Antibody Fv variants against a PTS EIIB type-3 domain-containing protein

The target was a PTS EIIB type-3 domain-containing protein from Bacillota.

Target sequence (residues cited without a prefix): MKILLVCYGGLSTSMLVNRMKTAVAESKNLRDKNIVIEAWGKEEYYEKLDDTRIIMLGPQVSMLQEEVKKVALDHGYDVPVVVIDKDHYGAMEAVPVLLAAFDAMKANKEQKGG

Starting Fv (heavy chain H: and light chain L:, each numbered sequentially): VH: QVQLQESGPGLVKPSETLSLTCTVSGFSLDSITIHWVRQAPGKGLEWLGVISIFGFPLYNTPFTSRLTISVDTSKNQFSLKLSSVTAADTAVYYCARSEFSGLGHWGQGTLVTVSS VL: EIVLTQSPDFQSVTPKEKVTITCRASQSVFPSVHWYQQKPDQSPKLLIKHASTLHSGIPSRFSGSGSGTDFTLTINSLEAEDAATYYCQQANGIHMTFGQGTKLEIK

This is the structural model for those sequences.
């Protein structure tokens, strides 16, 4: 399953993604779930949607949330689209970002695709 | 006012399961992450694990086989169970709320003694 | 596991002095380093988040600095109420870890 980040990119995004991958590999609850983590820009992400279970927006592209939800739906993906907390993003804190992702996926399943 | 209150038995026998509850009030439920931290008498702080409001836990590696952290969102209650306890598990147990990046709100703590 | 080593373990201090406590991480943890104050029989209290950001309601005599593996908590003009144990904490990886603590006592 894929956690897809839509961001401007750069060093902070690359480090956050790498820290998320490391946290998944170190966690007994996560390492066997076949979690794929990718980050793409606003001009690229719609080509990367296969197996996507959640889309997470960097705080600098938060205004795109409704557009990204619509684009994902148009491509057959009725998945949560959430904005990453700016403090967690800026500090490259993988654990809070992963918890937010799984919370959003669980909330979506319970509420029938919010 | 964010408030956290730990509760549970003060005494647990060796080999049994330690069971604690953290009741939380005075905050929005949409972004709450609760951590469990313990402190053996005269010792430093030891992080045990974290759970989100929707019940996704992560554990400190030494505790993964013995520790269960859970949530009942209908009661705003977070629970900790630590199985097969020994005297080394005697500590003050805290629950704490993470908001942005630090543990900004802590319960008062509850002492659990493991003794025959 | 990321180990945090604080220095000193204990310091006897005089009011109005500048006090510096260090925290060294076994690997890079910037910026996810936080500082806590714990008074006897009390819960820890967050002072500094993300190495250098003062938490809301904390007096400006407290400050934090550092990057990579080396971090510092400074109390610029110590007050008697600052007698406590201070902990650094990292939140860089899957586990949080704390330093062993630094106890400050008033002379």
């Amino acid at each position: 399953m894929k956690i897809l980040l839509v961001c401007y990119g750069g060093l902070s995004t690359s480090m956050l993604v790498n820290r998320m991958k490391t946290a998944v590999a170190e966690s007994k609850n996560l390492r066997d779930k076949n979690i794929v983590i990718e980050a793409w820009g606003k001009e690229e992400y719609y080509e990367k949607l296969d197996d996507t279970r959640i889309i997470m927006l960097g705080p600098q592209v938060s205004m795109l949330q409704e557009e990204v939800k619509k684009v994902a739906l148009d491509h057959g993906y009725d998945v949560p689209v959430v904005v990453i907390d700016k403090d967690h993003y800026g500090a490259m804190e993988a654990v809070p970002v992963l918890l937010a992702a799984f919370d959003a996926m669980k909330a979506n399943k319970e509420q029938k695709g919010g | 006012q964010v408030q956290l209150q730990e509760s549970g038995p003060g005494l647990v026998k060796p080999s049994e399961t330690l069971s604690l509850t953290c009741t939380v009030s005075g905050f929005s439920l949409d972004s709450i992450t609760i951590h469990w931290v313990r402190q053996a008498p005269g010792k430093g702080l030891e992080w045990l694990g974290v759970i989100s409001i929707f019940g996704f836990p992560l554990y400190n590696t030494p505790f993964t086989s013995r520790l269960t952290i859970s949530v009942d969102t209908s009661k705003n209650q977070f629970s900790l169970k630590l199985s097969s306890v020994t005297a080394a598990d005697t500590a003050v147990y805290y629950c704490a709320r993470s908001e942005f990046s630090g543990l900004g709100h802590w319960g008062q703590g509850t002492l659990v003694t493991v003794s025959s | 596991e990321i180990v945090l080593t604080q220095s000193p373990d204990f310091q006897s201090v005089t009011p109005k002095e500048k006090v510096t406590i260090t925290c060294r991480a076994s690997q890079s943890v910037f910026p996810s380093v936080h500082w806590y104050q714990q008074k006897p029989d009390q819960s820890p209290k967050l002072l500094i988040k993300h190495a250098s950001t003062l938490h809301s309601g904390i007096p400006s005599r407290f400050s934090g600095s550092g990057s990579g593996t080396d971090f510092t908590l400074t109390i610029n003009s110590l007050e008697a109420e600052d007698a406590a144990t201070y902990y650094c904490q990292q939140a860089n990886g899957i586990h949080m870890t704390f330093g062993q603590g630094t106890k400050l006592e008033i002379k």

All structures and binding outcomes were computational predictions, and none was measured.

1. With I to F at position H:53 and F to R at position H:56, predicted recognition was far poorer than in the starting design, which remained the incumbent. In CDR-H2, H:I53 had grazed D103, while H:F56 lay against L30 and F102. The variant could not be placed reliably. A charge beside those nonpolar residues may have been costly, although neither mutation was tested alone.

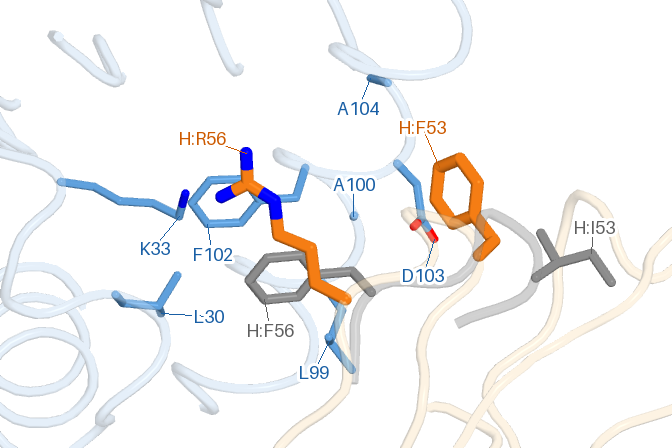
H:F56R and H:I53F overlaid on the earlier pose near L30, F102 and D103, with old side chains gray, new ones orange and target residues blue. Only one of the repeated predictions is pictured each time, with dashes for its possible hydrogen bonds; the description keeps to bonds found in a majority of the models.

2. The binder was changed by N to S at position L:92, and predicted binding improved. The CDR-L3 asparagine had hydrogen-bonded to R19, which serine only brushed, while the H:F54 backbone gained a hydrogen bond to D103. The smaller residue may have let the interface settle more favorably. This variant became the incumbent.

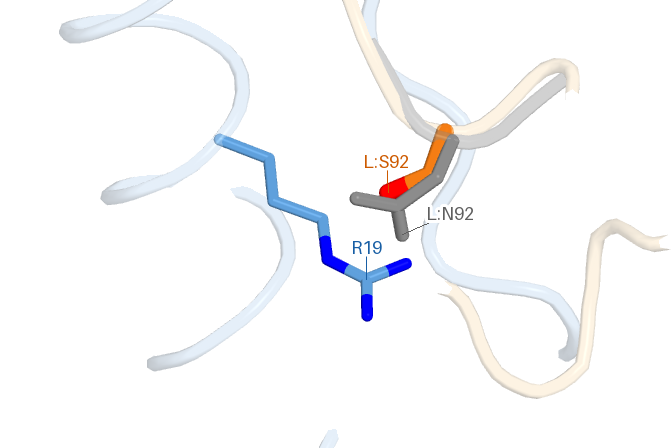
L:N92S beside target residue R19.

3. Computationally, the binder carrying F to N at position H:100 and I to K at position L:94 bound far less favorably than the incumbent. H:F100 in CDR-H3 had rested on D87, and L:I94 in CDR-L3 on A23 and S27. In a different pose, H:N100 formed backbone hydrogen bonds with E43 and Y46, and L:K94 scarcely reached D50. Losing two hydrophobic side chains may have destabilized the original arrangement.

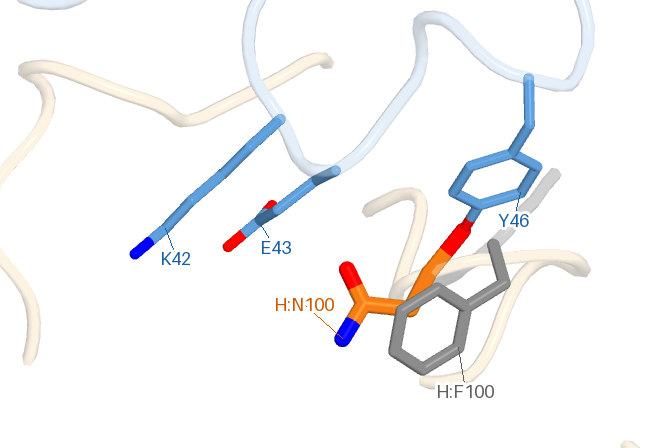
H:F100N near K42, E43 and Y46, with the old binder overlaid on the new pose.

4. In the variant with L to V at position H:58 and F to Y at position H:100, predicted recognition was poorer than in the incumbent. H:L58 in CDR-H2 had spanned L30, V95 and L99, whereas valine hardly reached L99. H:Y100 still met D87, and L:I94 gained contact with V95. Reduced coverage of the hydrophobic patch was a plausible cause.

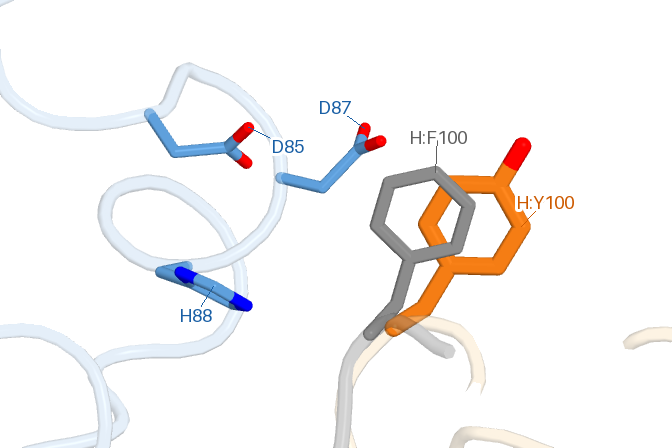
H:F100Y beside D85, D87 and H88.

5. Mutation of F to V at position H:54 and L to I at position H:58 impaired predicted binding. H:V54 in CDR-H2 retained contact with D103 and K106 but not A107 or E110, and H:I58 kept L30 and L99 but not V95. Either loss of packing could have contributed.

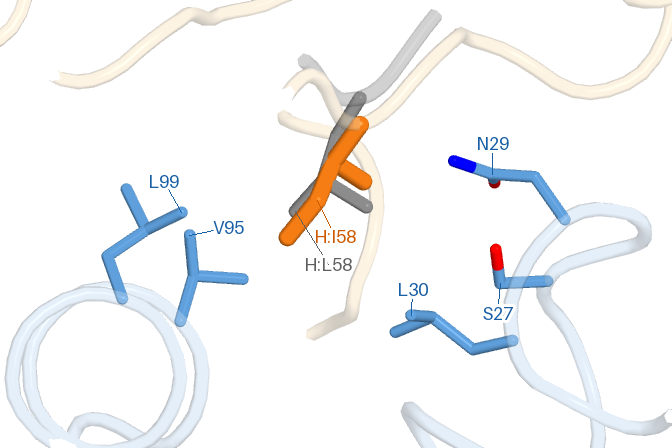
H:L58I near L30, V95 and L99.

6. The binder carrying F to N at position H:54 and P to D at position H:57 was computed to bind more favorably than the incumbent. The pose shifted, and H:N54 lay against F102 and K106, its side chain replacing a backbone hydrogen bond to D103. H:P57 had offered only a backbone bond to N29, whereas H:D57 bonded to S27, N29 and the backbones of K28 and N29. A carboxylate readily accepts hydrogen bonds from loop amides, which may have helped. Both mutations were carried forward.

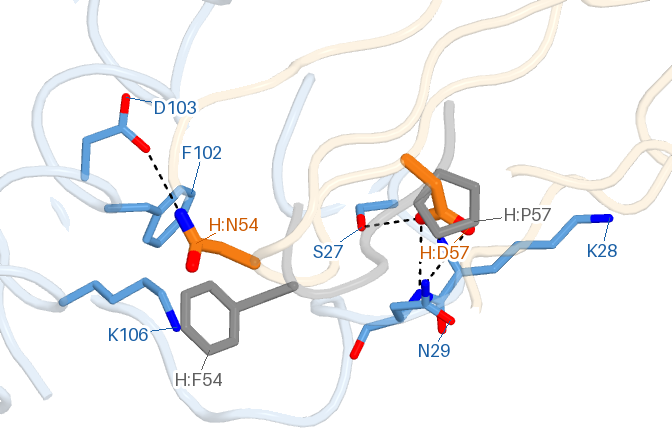
H:F54N and H:P57D near S27, K28, N29 and D103, with the old binder overlaid on the new pose.

7. With S to R at position L:32, predicted recognition was about equal to that of the incumbent, which was retained. This CDR-L1 position exchanged its hydrogen bond to E93 for a salt bridge and also bonded to H88. Lost contacts of H:D57 with N29, H:F100 with H88 and L:P31 with A91 may have offset those gains.

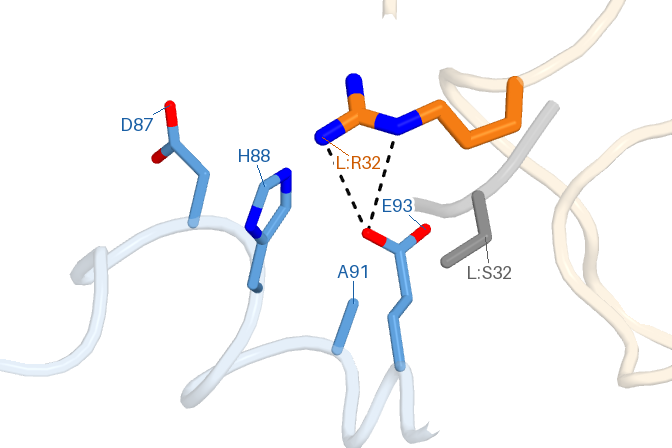
L:S32R beside H88, A91 and E93.

8. The binder was changed by I to R at position L:94, and a large predicted impairment followed. Isoleucine had contacted T22, A23, E26 and V95. Arginine added a salt bridge to E26 but lost V95, suggesting that nonpolar fit mattered more here than charge pairing.

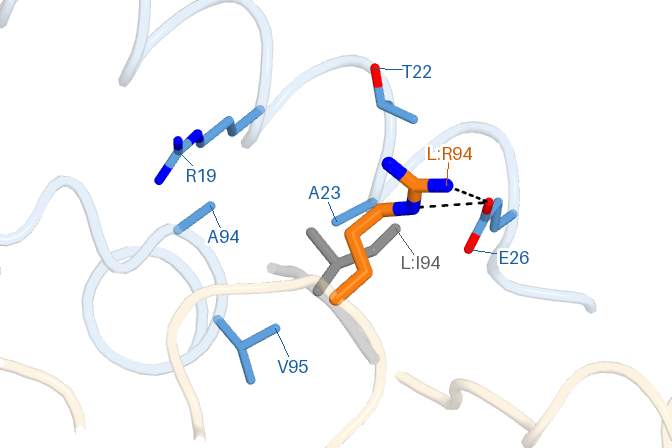
L:I94R among T22, A23, E26 and V95.

9. Computationally, the binder carrying D to W at position H:30 and D to E at position H:57 bound much less favorably than the incumbent. In CDR-H1, H:W30 traded contact with K106 for packing against A107 and E110, removing a like-charge approach to the latter. H:E57 preserved the hydrogen bonds to the S27–N29 loop, while H:F56 lost V95 and L:H50 lost its packing against E93. These changes did not readily explain so large a decline.

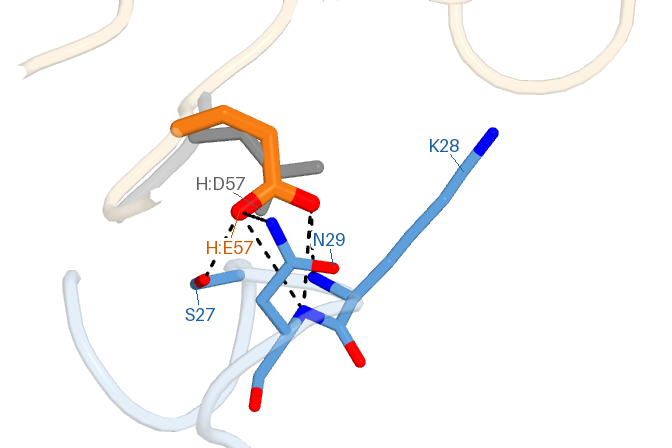
H:D57E beside S27, K28 and N29.

10. In the variant with N to V at position H:54 and D to K at position H:57, predicted recognition was far poorer than in the incumbent. H:V54 still met F102 and K106 but gave up the hydrogen bond to D103. H:K57 kept only a backbone bond to S27 and packing against N29. The loss of polar anchoring at both sites probably contributed.

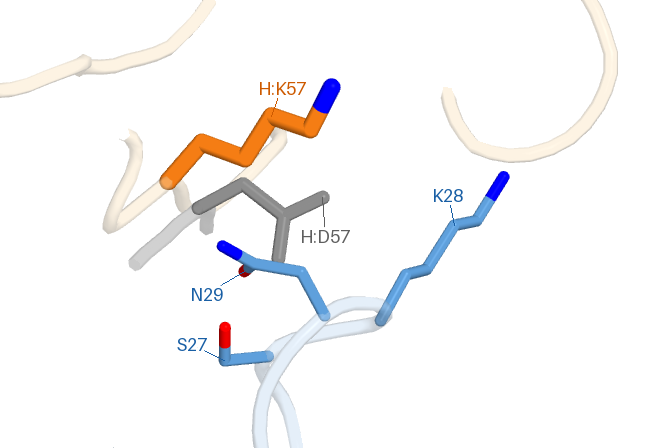
H:D57K beside S27, K28 and N29.

11. Mutation of G to L at position H:55 and H to E at position L:50 enhanced predicted binding. H:L55 in CDR-H2 kept glycine's backbone bond to N29 and added side-chain packing there. In CDR-L2, L:H50 had hydrogen-bonded to E93, whereas L:E50 found no consistent partner. The added packing may have helped, although contacts with L99, H88 and A91 were lost elsewhere. The pair was carried forward.

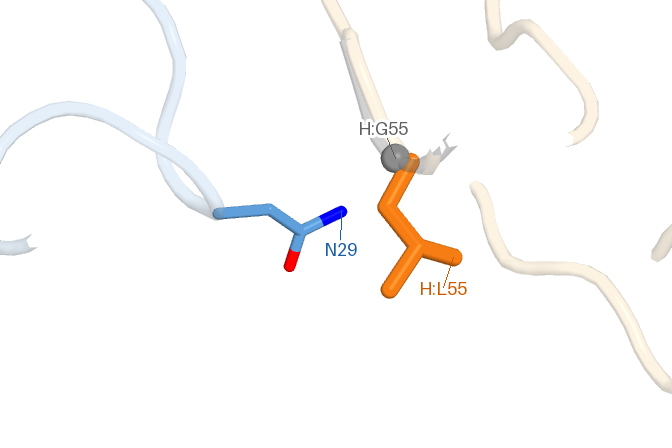
H:G55L beside N29.

12. The binder carrying I to T at position H:53, F to K at position H:100 and P to T at position L:31 was computed to bind more favorably than the incumbent, and replaced it. H:F100 had by then lacked a stable contact, whereas H:K100 formed a salt bridge with D85 and a backbone bond to H88. H:T53 largely withdrew from K106, and L:T31, like the proline, only skimmed A91. Elsewhere, H:S31 bonded to D103, H:N54 bonded to the L99 backbone, and H:L55 stopped packing against N29. Charge pairing plausibly helped, but no mutation was isolated.

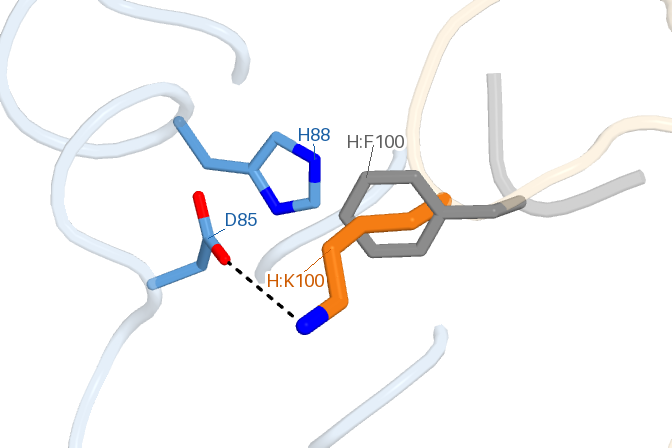
H:F100K beside D85 and H88.

13. With D to S at position H:57 and S to F at position L:32, predicted recognition fell far below that of the incumbent. H:D57 had held the S27–N29 loop, and L:S32 had hydrogen-bonded to E93. No dependable pose emerged, so disruption of these polar contacts could only be inferred.

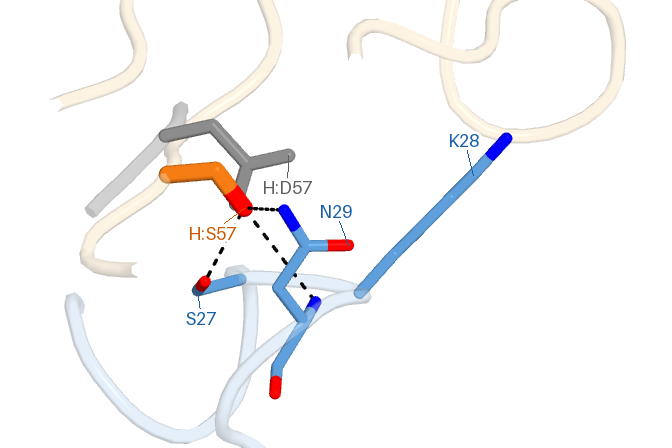
H:D57S near S27, K28 and N29.

14. The binder was changed by N to K at position H:54 and D to T at position H:57, and predicted binding was greatly impaired. H:K54 lost the bonds to D103 and L99 and placed a positive charge near K106. H:T57 retained bonds to S27 and N29 but not those to the K28 and N29 backbones, and H:F56 lost L98 and F102. Repulsion and weaker anchoring may have acted together.

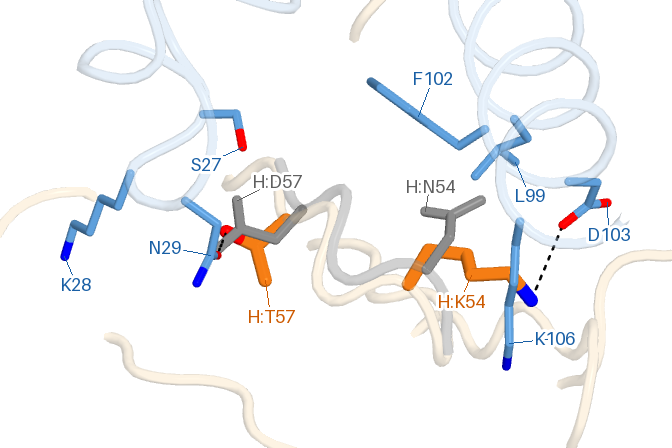
H:D57T and H:N54K near S27, K28, N29, D103 and K106.

15. Computationally, the binder carrying K to Y at position H:100 and S to H at position L:32 bound far less favorably than the incumbent. H:Y100 replaced the D85 salt bridge with a hydrogen bond. L:H32 still bonded to E93 and also met A91, while L:F30 lost M15. The missing charge, the added bulk near E93, or both may have been responsible.

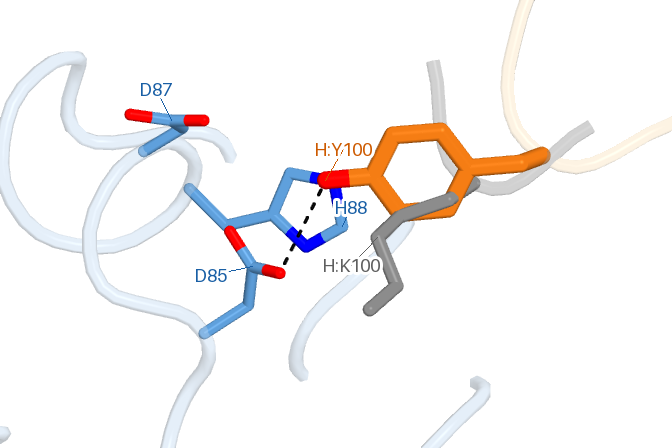
H:K100Y beside D85, D87 and H88.

16. In the variant with E to H at position L:50, predicted recognition roughly matched that of the incumbent, which was retained. L:E50 had come to rest against D87, near the like charge of E93. Histidine kept the D87 contact and hydrogen-bonded to E93, while H:N54 lost its bond to L99. This neutral reversion hinted that H:L55 had driven the gain in variant 11, though the background differed.

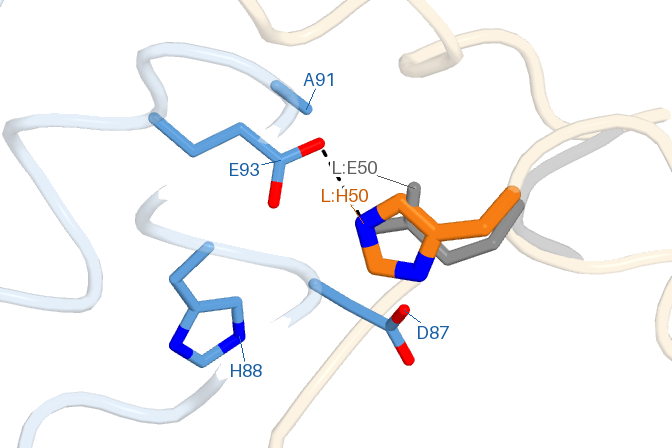
L:E50H near D87 and E93.

17. Mutation of E to H at position L:50 and G to Y at position L:93 had essentially no net effect on predicted binding. L:H50 again replaced the like-charge approach to E93 with a hydrogen bond, and L:Y93 in CDR-L3 leaned against R19, which glycine had only grazed. The renewed loss of the H:N54 bond to L99 may have balanced these additions. Neither mutation was kept.

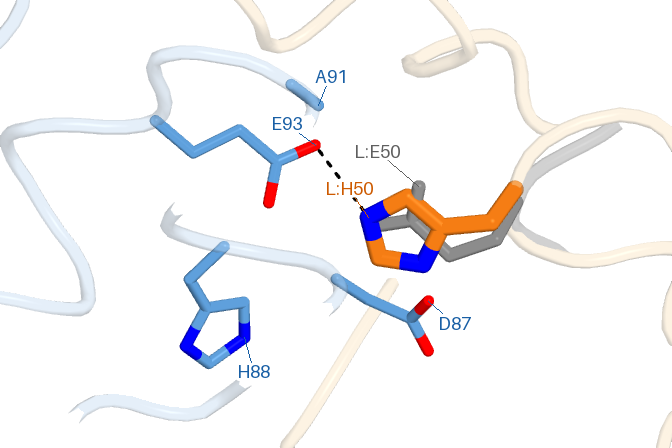
L:E50H near D87, H88, A91 and E93.

Variant 12 was the best design overall, with a confidently modelled interface and far better predicted binding than the start. It differed from the start by H:T53, H:N54, H:L55, H:D57, H:K100, L:T31, L:E50 and L:S92.

Final Fv: VH: QVQLQESGPGLVKPSETLSLTCTVSGFSLDSITIHWVRQAPGKGLEWLGVISTNLFDLYNTPFTSRLTISVDTSKNQFSLKLSSVTAADTAVYYCARSEKSGLGHWGQGTLVTVSS VL: EIVLTQSPDFQSVTPKEKVTITCRASQSVFTSVHWYQQKPDQSPKLLIKEASTLHSGIPSRFSGSGSGTDFTLTINSLEAEDAATYYCQQASGIHMTFGQGTKLEIK

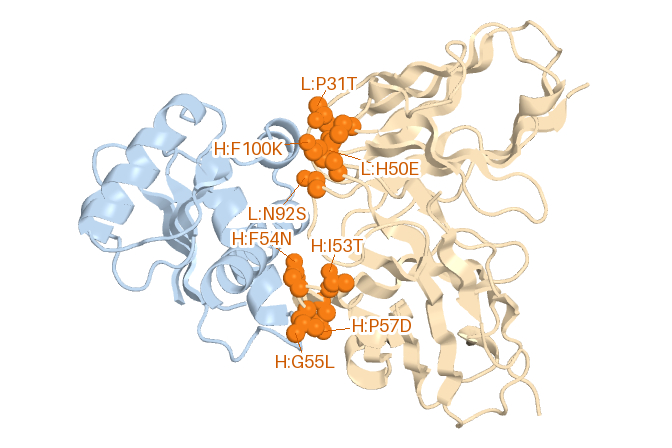
The final complex, with the target pale blue, the binder pale orange and side chains differing from the start as orange spheres.

Overall, the predictions favored an interface built around CDR-H2. Aromatic H:F56 covered the hydrophobic patch of L30, V95, L98, L99 and F102, flanked by a neutral amide at H:54 for D103 and a short carboxylate at H:57 for the S27–N29 loop. They also favored a positive charge at H:100 facing D85, small polar residues at L:32 and L:92 for E93 and R19, and a nonpolar side chain at L:94. Position L:50 accepted glutamate or histidine.

The predictions argued against basic residues at H:54, H:56 and L:94, and every variant that replaced H:D57, even with glutamate, fared far worse. Most of these preferences rested on combined mutations, and the most directly supported were serine over asparagine at L:92 and isoleucine over arginine at L:94.